# Tuning a minibinder against YitI

Target, the uncharacterized N-acetyltransferase YitI from Bacillus subtilis: MLEVKTISVEDTYEIRHRILRPHQSIEQCKYKEDHAEGSFHLGVFYDGTLISIASFSPQSQPLLTEASAYRLRGMATLEGYRDQKAGSTLIKHAEHKLAESGVQAVWCNARHHVKGYYAKLGWKELGEPFDIPGIGNHIVMYKTLRTSR

Starting binder, a 74-residue miniprotein: MIEEIIEAIKIAIKKKEKEFEELAKKNPELVKEYASPEYKKYINIPPPEIDKLIQIQQEISYLKKQLKELEKKQ

In silico complex, binder last:
Amino acid sequence: MLEVKTISVEDTYEIRHRILRPHQSIEQCKYKEDHAEGSFHLGVFYDGTLISIASFSPQSQPLLTEASAYRLRGMATLEGYRDQKAGSTLIKHAEHKLAESGVQAVWCNARHHVKGYYAKLGWKELGEPFDIPGIGNHIVMYKTLRTSR
Amino acid sequence: MIEEIIEAIKIAIKKKEKEFEELAKKNPELVKEYASPEYKKYINIPPPEIDKLIQIQQEISYLKKQLKELEKKQ
Repeated sequence: MLEVKTISVEDTYEIRHRILRPHQSIEQCKYKEDHAEGSFHLGVFYDGTLISIASFSPQSQPLLTEASAYRLRGMATLEGYRDQKAGSTLIKHAEHKLAESGVQAVWCNARHHVKGYYAKLGWKELGEPFDIPGIGNHIVMYKTLRTSR
Repeated sequence: MIEEIIEAIKIAIKKKEKEFEELAKKNPELVKEYASPEYKKYINIPPPEIDKLIQIQQEISYLKKQLKELEKKQ
């Protein structure tokens, strides 16, 4: 059974480190924006075990005209749990939470080859793909948020 | 005037390209690691320094597109 909860940024560090940078320090897994006003962090629990994380911070994006936007960062799911839809469950929870708070859009930088994952969640491409010298091709993915009010 | 806007955009591009180069030179091992085939499996969680490089290049790409559109209108 999947359960999405707000967690502390400190709760994200083990998964960030284990999945993303097993050969680097935990300090290299910390973002300045983790503590920005309005930031929050979500975890997905499978039968009480934290298996997936993501972080959300207020951040504008040059191609978005919405006055209030959040950026998704630091999304990871433990290997062995990726068939549980933890990431999609987390993102849908975040979309609802942000929409209720009056936030107008959410976005992320994605490697171009994984844009389909976000497209299945109803996110759209923003602008054109951009190639980063020495790193690779990326695309901004975003979703306009609507409240039921 | 369109000419003044075009020049301002060119200056902004050069400034951001320099910023990109300086940050990348300070972090050569992170750039190499993030570009590696192994690291490409870990999408959406770049090191903070690499995350900044991504953002700078995105801004450069946007400005270059704007510049190209304005130059077509001359």

The target's site includes a strand segment at G74–A76, basic R71, R73 and R111, and a hydrophobic patch around F130, I132 and I135. The binder presents a loop, Y42–P47, with parts of its four helices. All structures and outcomes here are computed predictions, untested by experiment.

## Y62D

For binding to the target, Y62D is predicted to be harmful. Y62, in the binder's fourth helix, rests against target L63, while aspartate finds no stable partner. A short, charged side chain probably cannot replace the ring's hydrophobic contact.

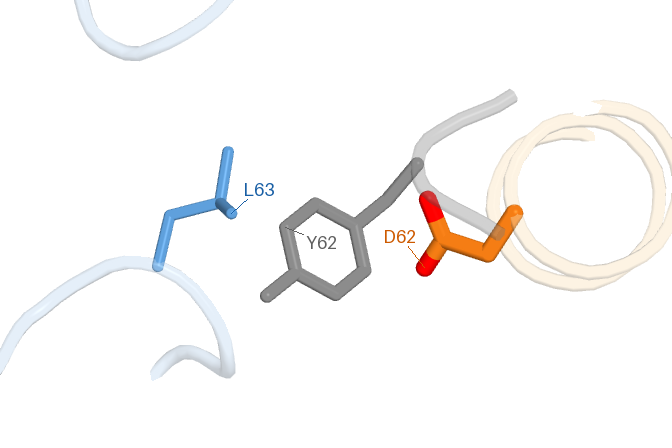
Y62D beside target L63, with the old side chain gray, the new one orange and target residues blue. Throughout, dashed lines are the polar contacts of just the one model drawn; the discussion ignores those that don't recur across predictions.

## E33N

Applied to this binder, E33N is predicted to be beneficial. In the second helix, E33 only grazes target Q24, and asparagine makes no lasting contact. Binder L53 and Q57 gain packing against target I135 and F130, respectively, but the local contacts do not explain the improvement. This mutant becomes the current lead.

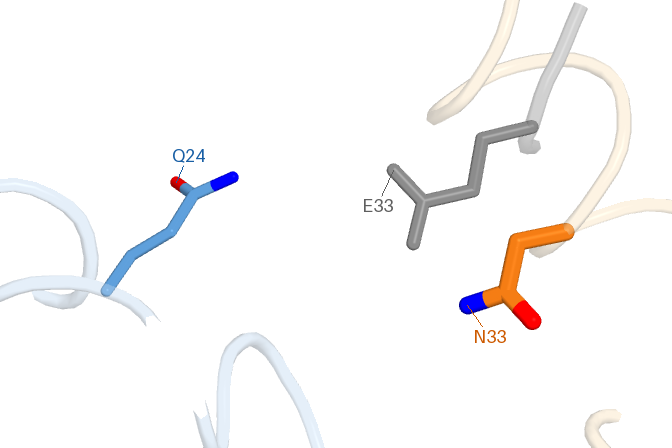
E33N with target Q24.

## Q57F

The Q57F mutant is modelled to engage the target far less strongly than the current lead. In the fourth helix, phenylalanine keeps glutamine's contacts with target I132 and P133 but trades F130 for D131. The binder's P46 also loses its backbone hydrogen bond to target Y31, so the ring may shift the wider interface.

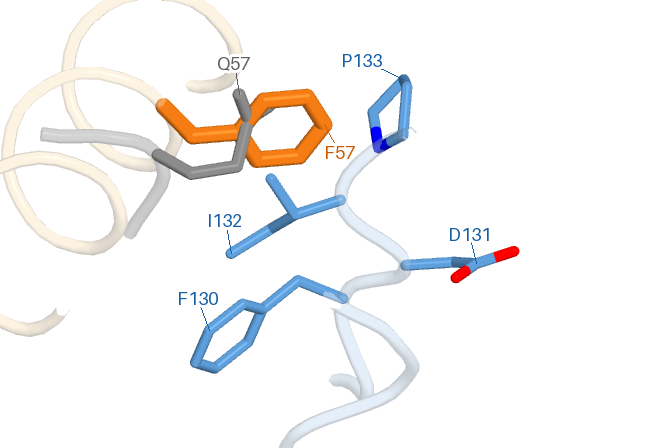
Q57F with target F130, D131, I132 and P133.

## P47W

Mutant P47W shows a large predicted loss of affinity. The binder's loop proline lies against target L20, and with tryptophan no reliable bound arrangement emerges. Added bulk or the loss of proline's backbone constraint could be responsible.

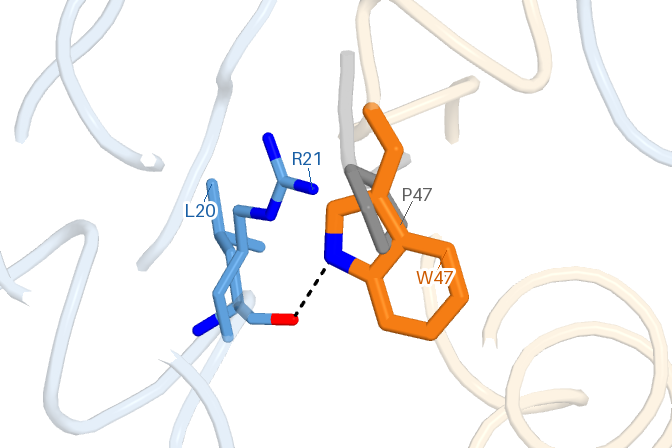
P47W with target L20 and R21.

## N44Y

Relative to the current lead, N44Y is expected to be highly detrimental to binding. This loop asparagine pairs its backbone with target G74 and M75, and hydrogen-bonds to Y118 and the N109 backbone. Tyrosine gives these up for contacts with target I19, A76, T77 and R82, suggesting that it is too large for the original polar niche.

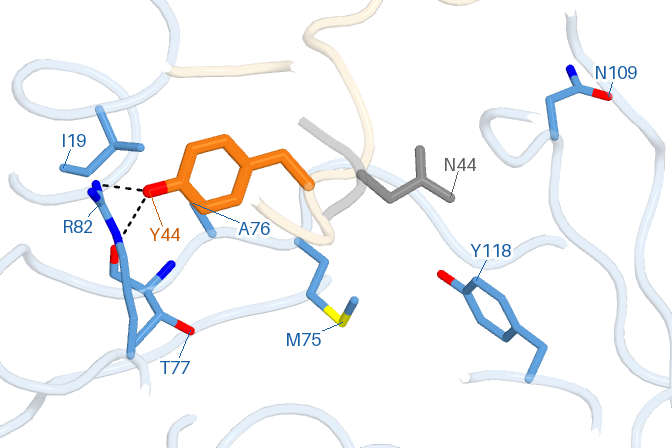
N44Y with target I19, M75, A76, T77, R82, N109 and Y118.

## F20N

For target binding, F20N is predicted to be very harmful. F20 reaches from the binder's first helix to target I132 and P133, a nonpolar surface suited to an aromatic ring. Asparagine probably covers it poorly, and the mutant cannot be placed on the target with confidence.

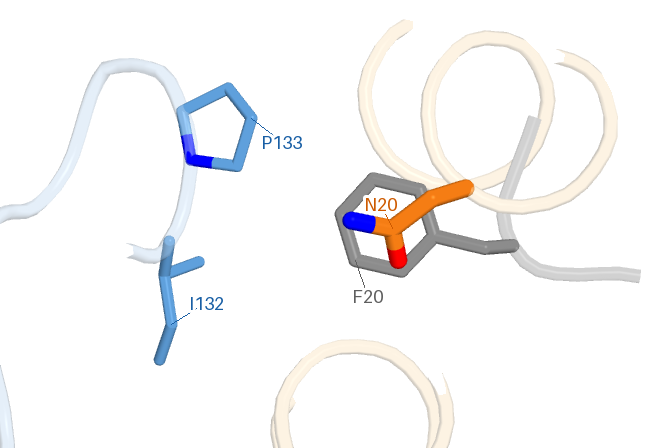
F20N with target I132 and P133.

## I43L

In this binder, I43L is predicted to be neutral for binding. Both loop side chains touch target M75 and Y117, with leucine exchanging Y118 for V114. This hydrophobic spot apparently accepts either shape. The current lead keeps isoleucine.

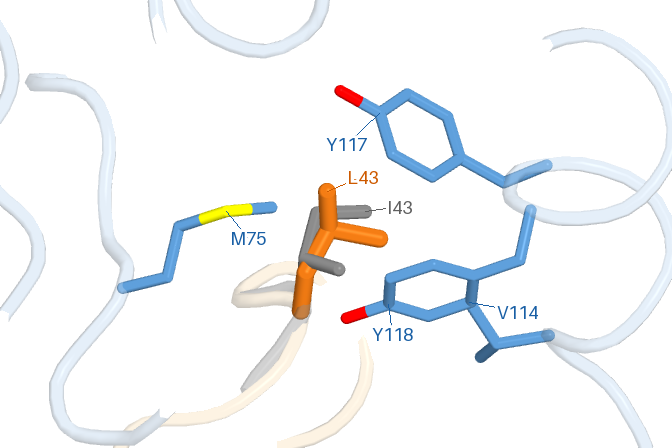
I43L with target M75, V114, Y117 and Y118.

## P46R

The P46R mutant is computed to bind more strongly than the current lead. Arginine preserves this loop position's backbone hydrogen bond to target Y31 and adds a hydrogen bond to the target's N109 backbone. Binder Y34 also gains one to target H138. These additions seem to outweigh the nearby positive charge of target R71. The mutation joins E33N in the current lead.

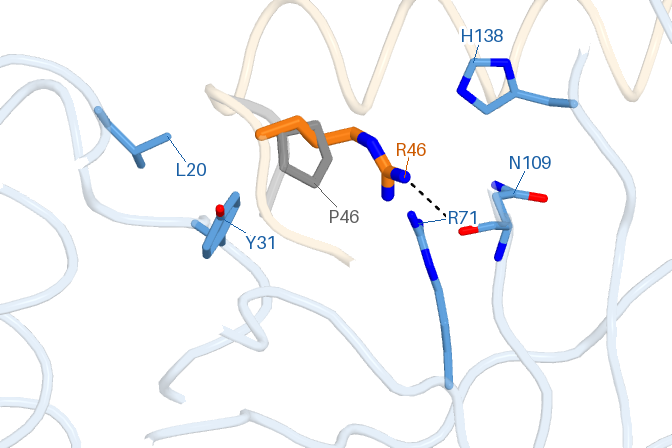
P46R with target L20, Y31, R71, N109 and H138.

## Y34N

Mutant Y34N leaves predicted affinity about level. In the second helix, asparagine retains the backbone hydrogen bond to target R111 but loses tyrosine's packing on R111 and I135 and its bond to H138. Binder R46 now hydrogen-bonds to H138, which may compensate. Tyrosine stays.

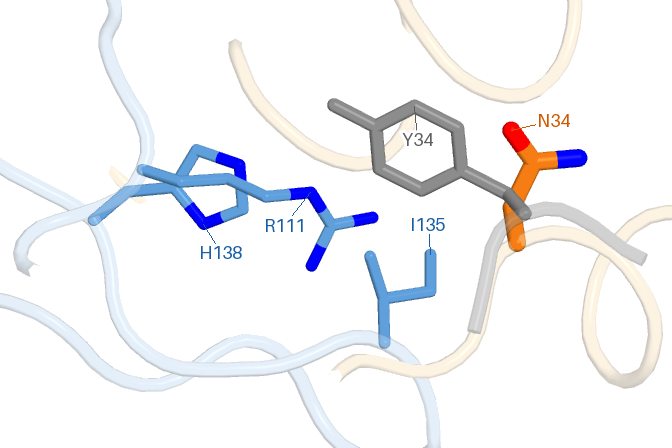
Y34N with target R111, I135 and H138.

## D51M

Compared with the current lead, D51M is expected to weaken binding severely. D51, in the fourth helix, forms salt bridges with target R71 and R73. Uncharged methionine cannot, and no dependable complex is found, suggesting that this charge pairing anchors the binder.

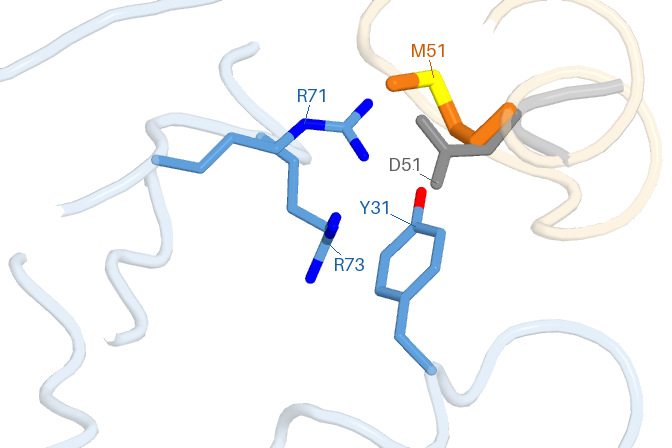
D51M laid onto the earlier design's pose, with target Y31, R71 and R73.

## I45G

For binding to YitI, I45G is predicted to be very damaging. The loop isoleucine nestles against target R16, L20, G74 and A76. Glycine keeps the backbone hydrogen bond to target M75 but loses that packing. Backbone pairing alone seems insufficient, and glycine may also loosen the loop.

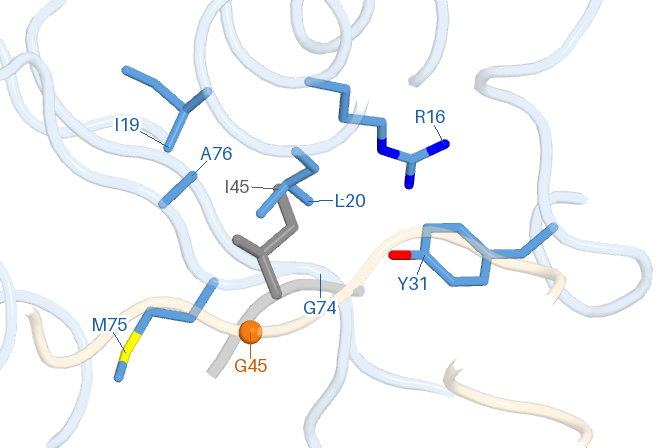
I45G with target R16, I19, L20, Y31, G74, M75 and A76.

## K40E

Applied to the current lead, K40E is predicted to be detrimental. In the third helix, lysine lies against target R111, while glutamate adds a salt bridge to it and touches V114. However, binder K41 loses its salt bridge to target E79, and binder I43 leaves target M75. The new charge pair may come at its neighbours' expense.

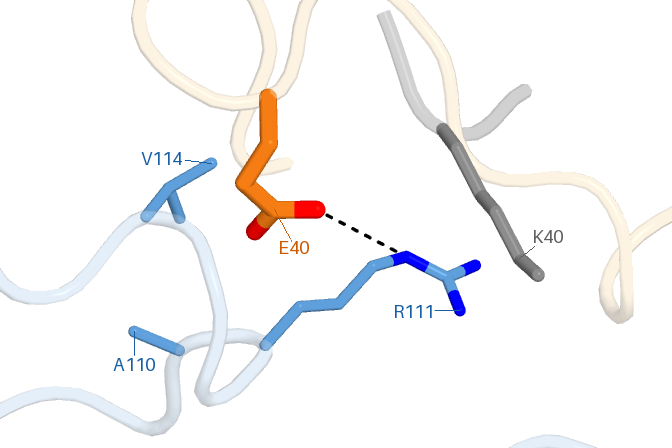
K40E with target A110, R111 and V114, the old binder laid onto the new pose.

## P48L

The P48L mutant is modelled to hold the target less tightly than the current lead. Proline opens the fourth helix and sits against target C29 and Y31, whereas leucine merely brushes Q28, K30 and Y31. The compact ring probably suits both the helix start and this surface.

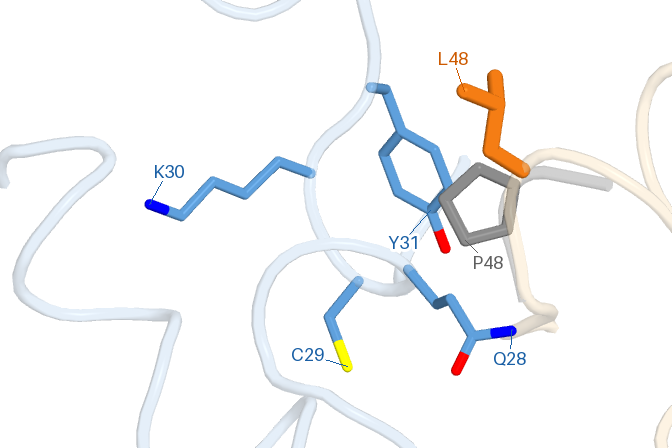
P48L with target Q28, C29, K30 and Y31.

## Q57Y

Mutant Q57Y roughly matches the current lead in predicted affinity. Tyrosine keeps glutamine's packing on target F130 and I132, adds P133, and hydrogen-bonds to the D131 backbone. That bond, unavailable to phenylalanine, may explain why this ring is tolerated, although Q57F was made before P46R joined the design. Glutamine is retained.

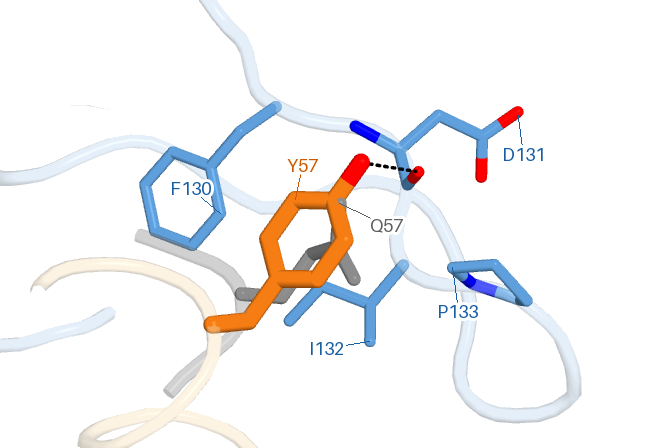
Q57Y with target F130, D131, I132 and P133.

## I54W

Relative to the current lead, I54W is expected to impair binding greatly. I54 projects from the fourth helix into a cluster of target N109, F130, I132 and H138. Tryptophan is probably too bulky for this space, and the mutant has no trustworthy placement.

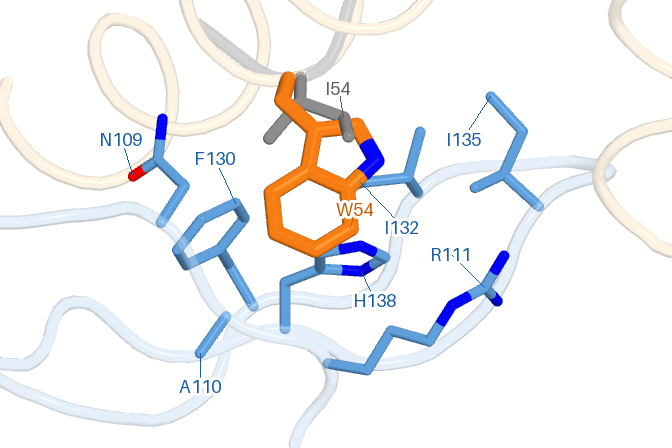
I54W laid onto the earlier design's pose, with target N109, A110, R111, F130, I132, I135 and H138.

## I50P

For binding to the target, I50P is predicted to be very harmful. I50 touches target I135 from early in the fourth helix, and the mutant gives no convincing complex. Proline shortens the side chain's reach and restricts the backbone, either of which could matter.

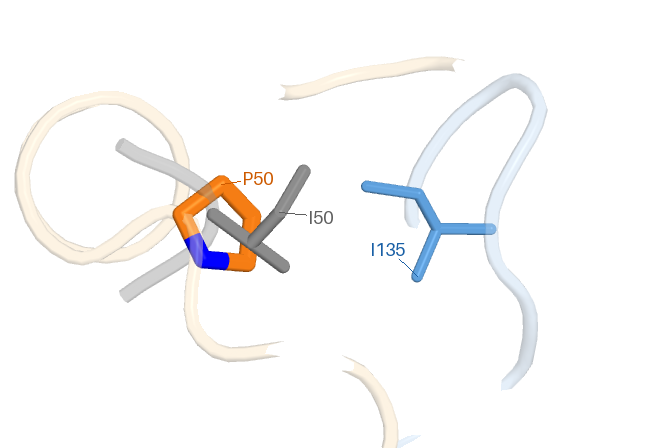
I50P laid onto the earlier design's pose, with target I135.

## I54H

In this binder, I54H is predicted to be strongly detrimental. As with tryptophan, the bound arrangement becomes uncertain. Histidine's flat, polar ring seems a poor substitute for an aliphatic group beside target F130 and I132.

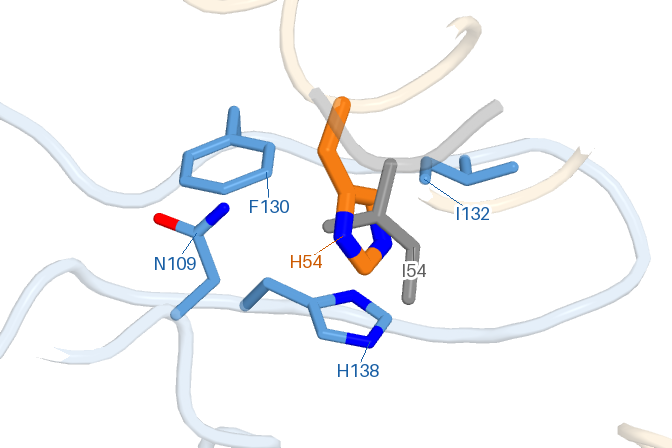
I54H with target N109, F130, I132 and H138.

## I54V

The I54V mutant is computed to engage the target more strongly than the current lead. Valine still meets target N109, F130, I132 and H138. Binder S61 now reaches target F130, while binder I50 leaves target I135. Together with tryptophan and histidine, this suggests a tight space that prefers a small aliphatic group. The mutation is kept.

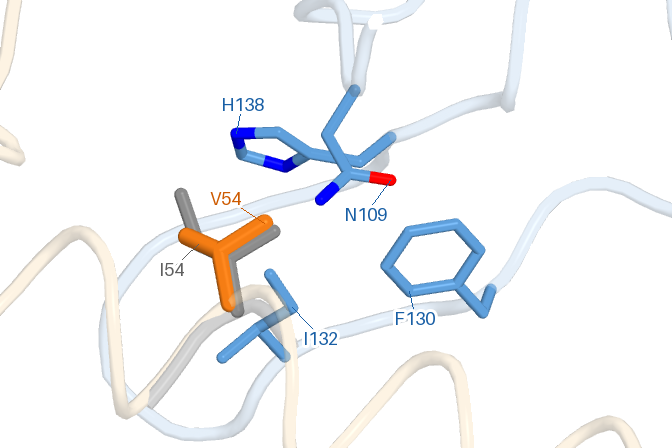
I54V with target N109, F130, I132 and H138.

## The final design

The best design overall is E33N/P46R/I54V, with a confidently modelled interface and far better predicted binding than the start.

Final sequence: MIEEIIEAIKIAIKKKEKEFEELAKKNPELVKNYASPEYKKYINIRPPEIDKLVQIQQEISYLKKQLKELEKKQ

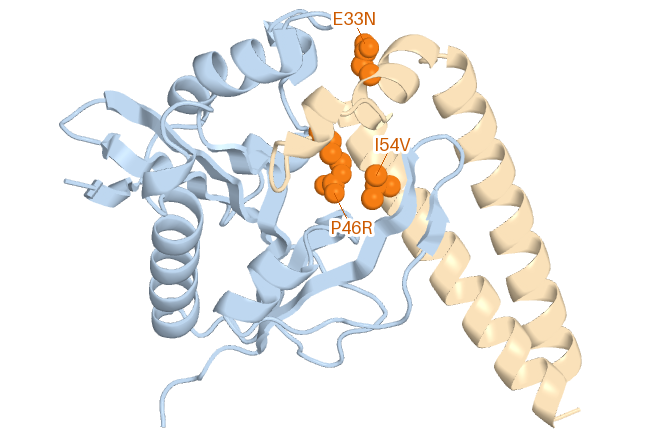
The final complex, with the target pale blue, the binder pale orange and side chains that differ from the start as orange spheres.

## What YitI wants from a binder

The predictions favor a binder loop paired with the target's G74–M75 backbone. That loop does best with compact, polar N44, hydrophobic I45, isoleucine or leucine at 43, and arginine at 46 reaching the target's N109 backbone. Prolines at binder positions 47 and 48 are worth preserving.

Beyond the loop, they favor acidic D51 opposite target R71 and R73, small aliphatic V54 beside target F130 and I132, aromatic F20 over target I132 and P133, and Y62 against target L63. Asparagine is preferred to glutamate at binder position 33, for unclear reasons. Position 34 accepts tyrosine or asparagine, and 57 accepts glutamine or tyrosine.

The predictions argue against stripping hydrophobic side chains from binder positions 20, 45 and 62, removing the charge at 51, placing bulky rings at 44, 47 or 54, and using proline at 50 or phenylalanine at 57. Glutamate at 40 is also disfavored despite its salt bridge, so judge each new contact alongside those it displaces.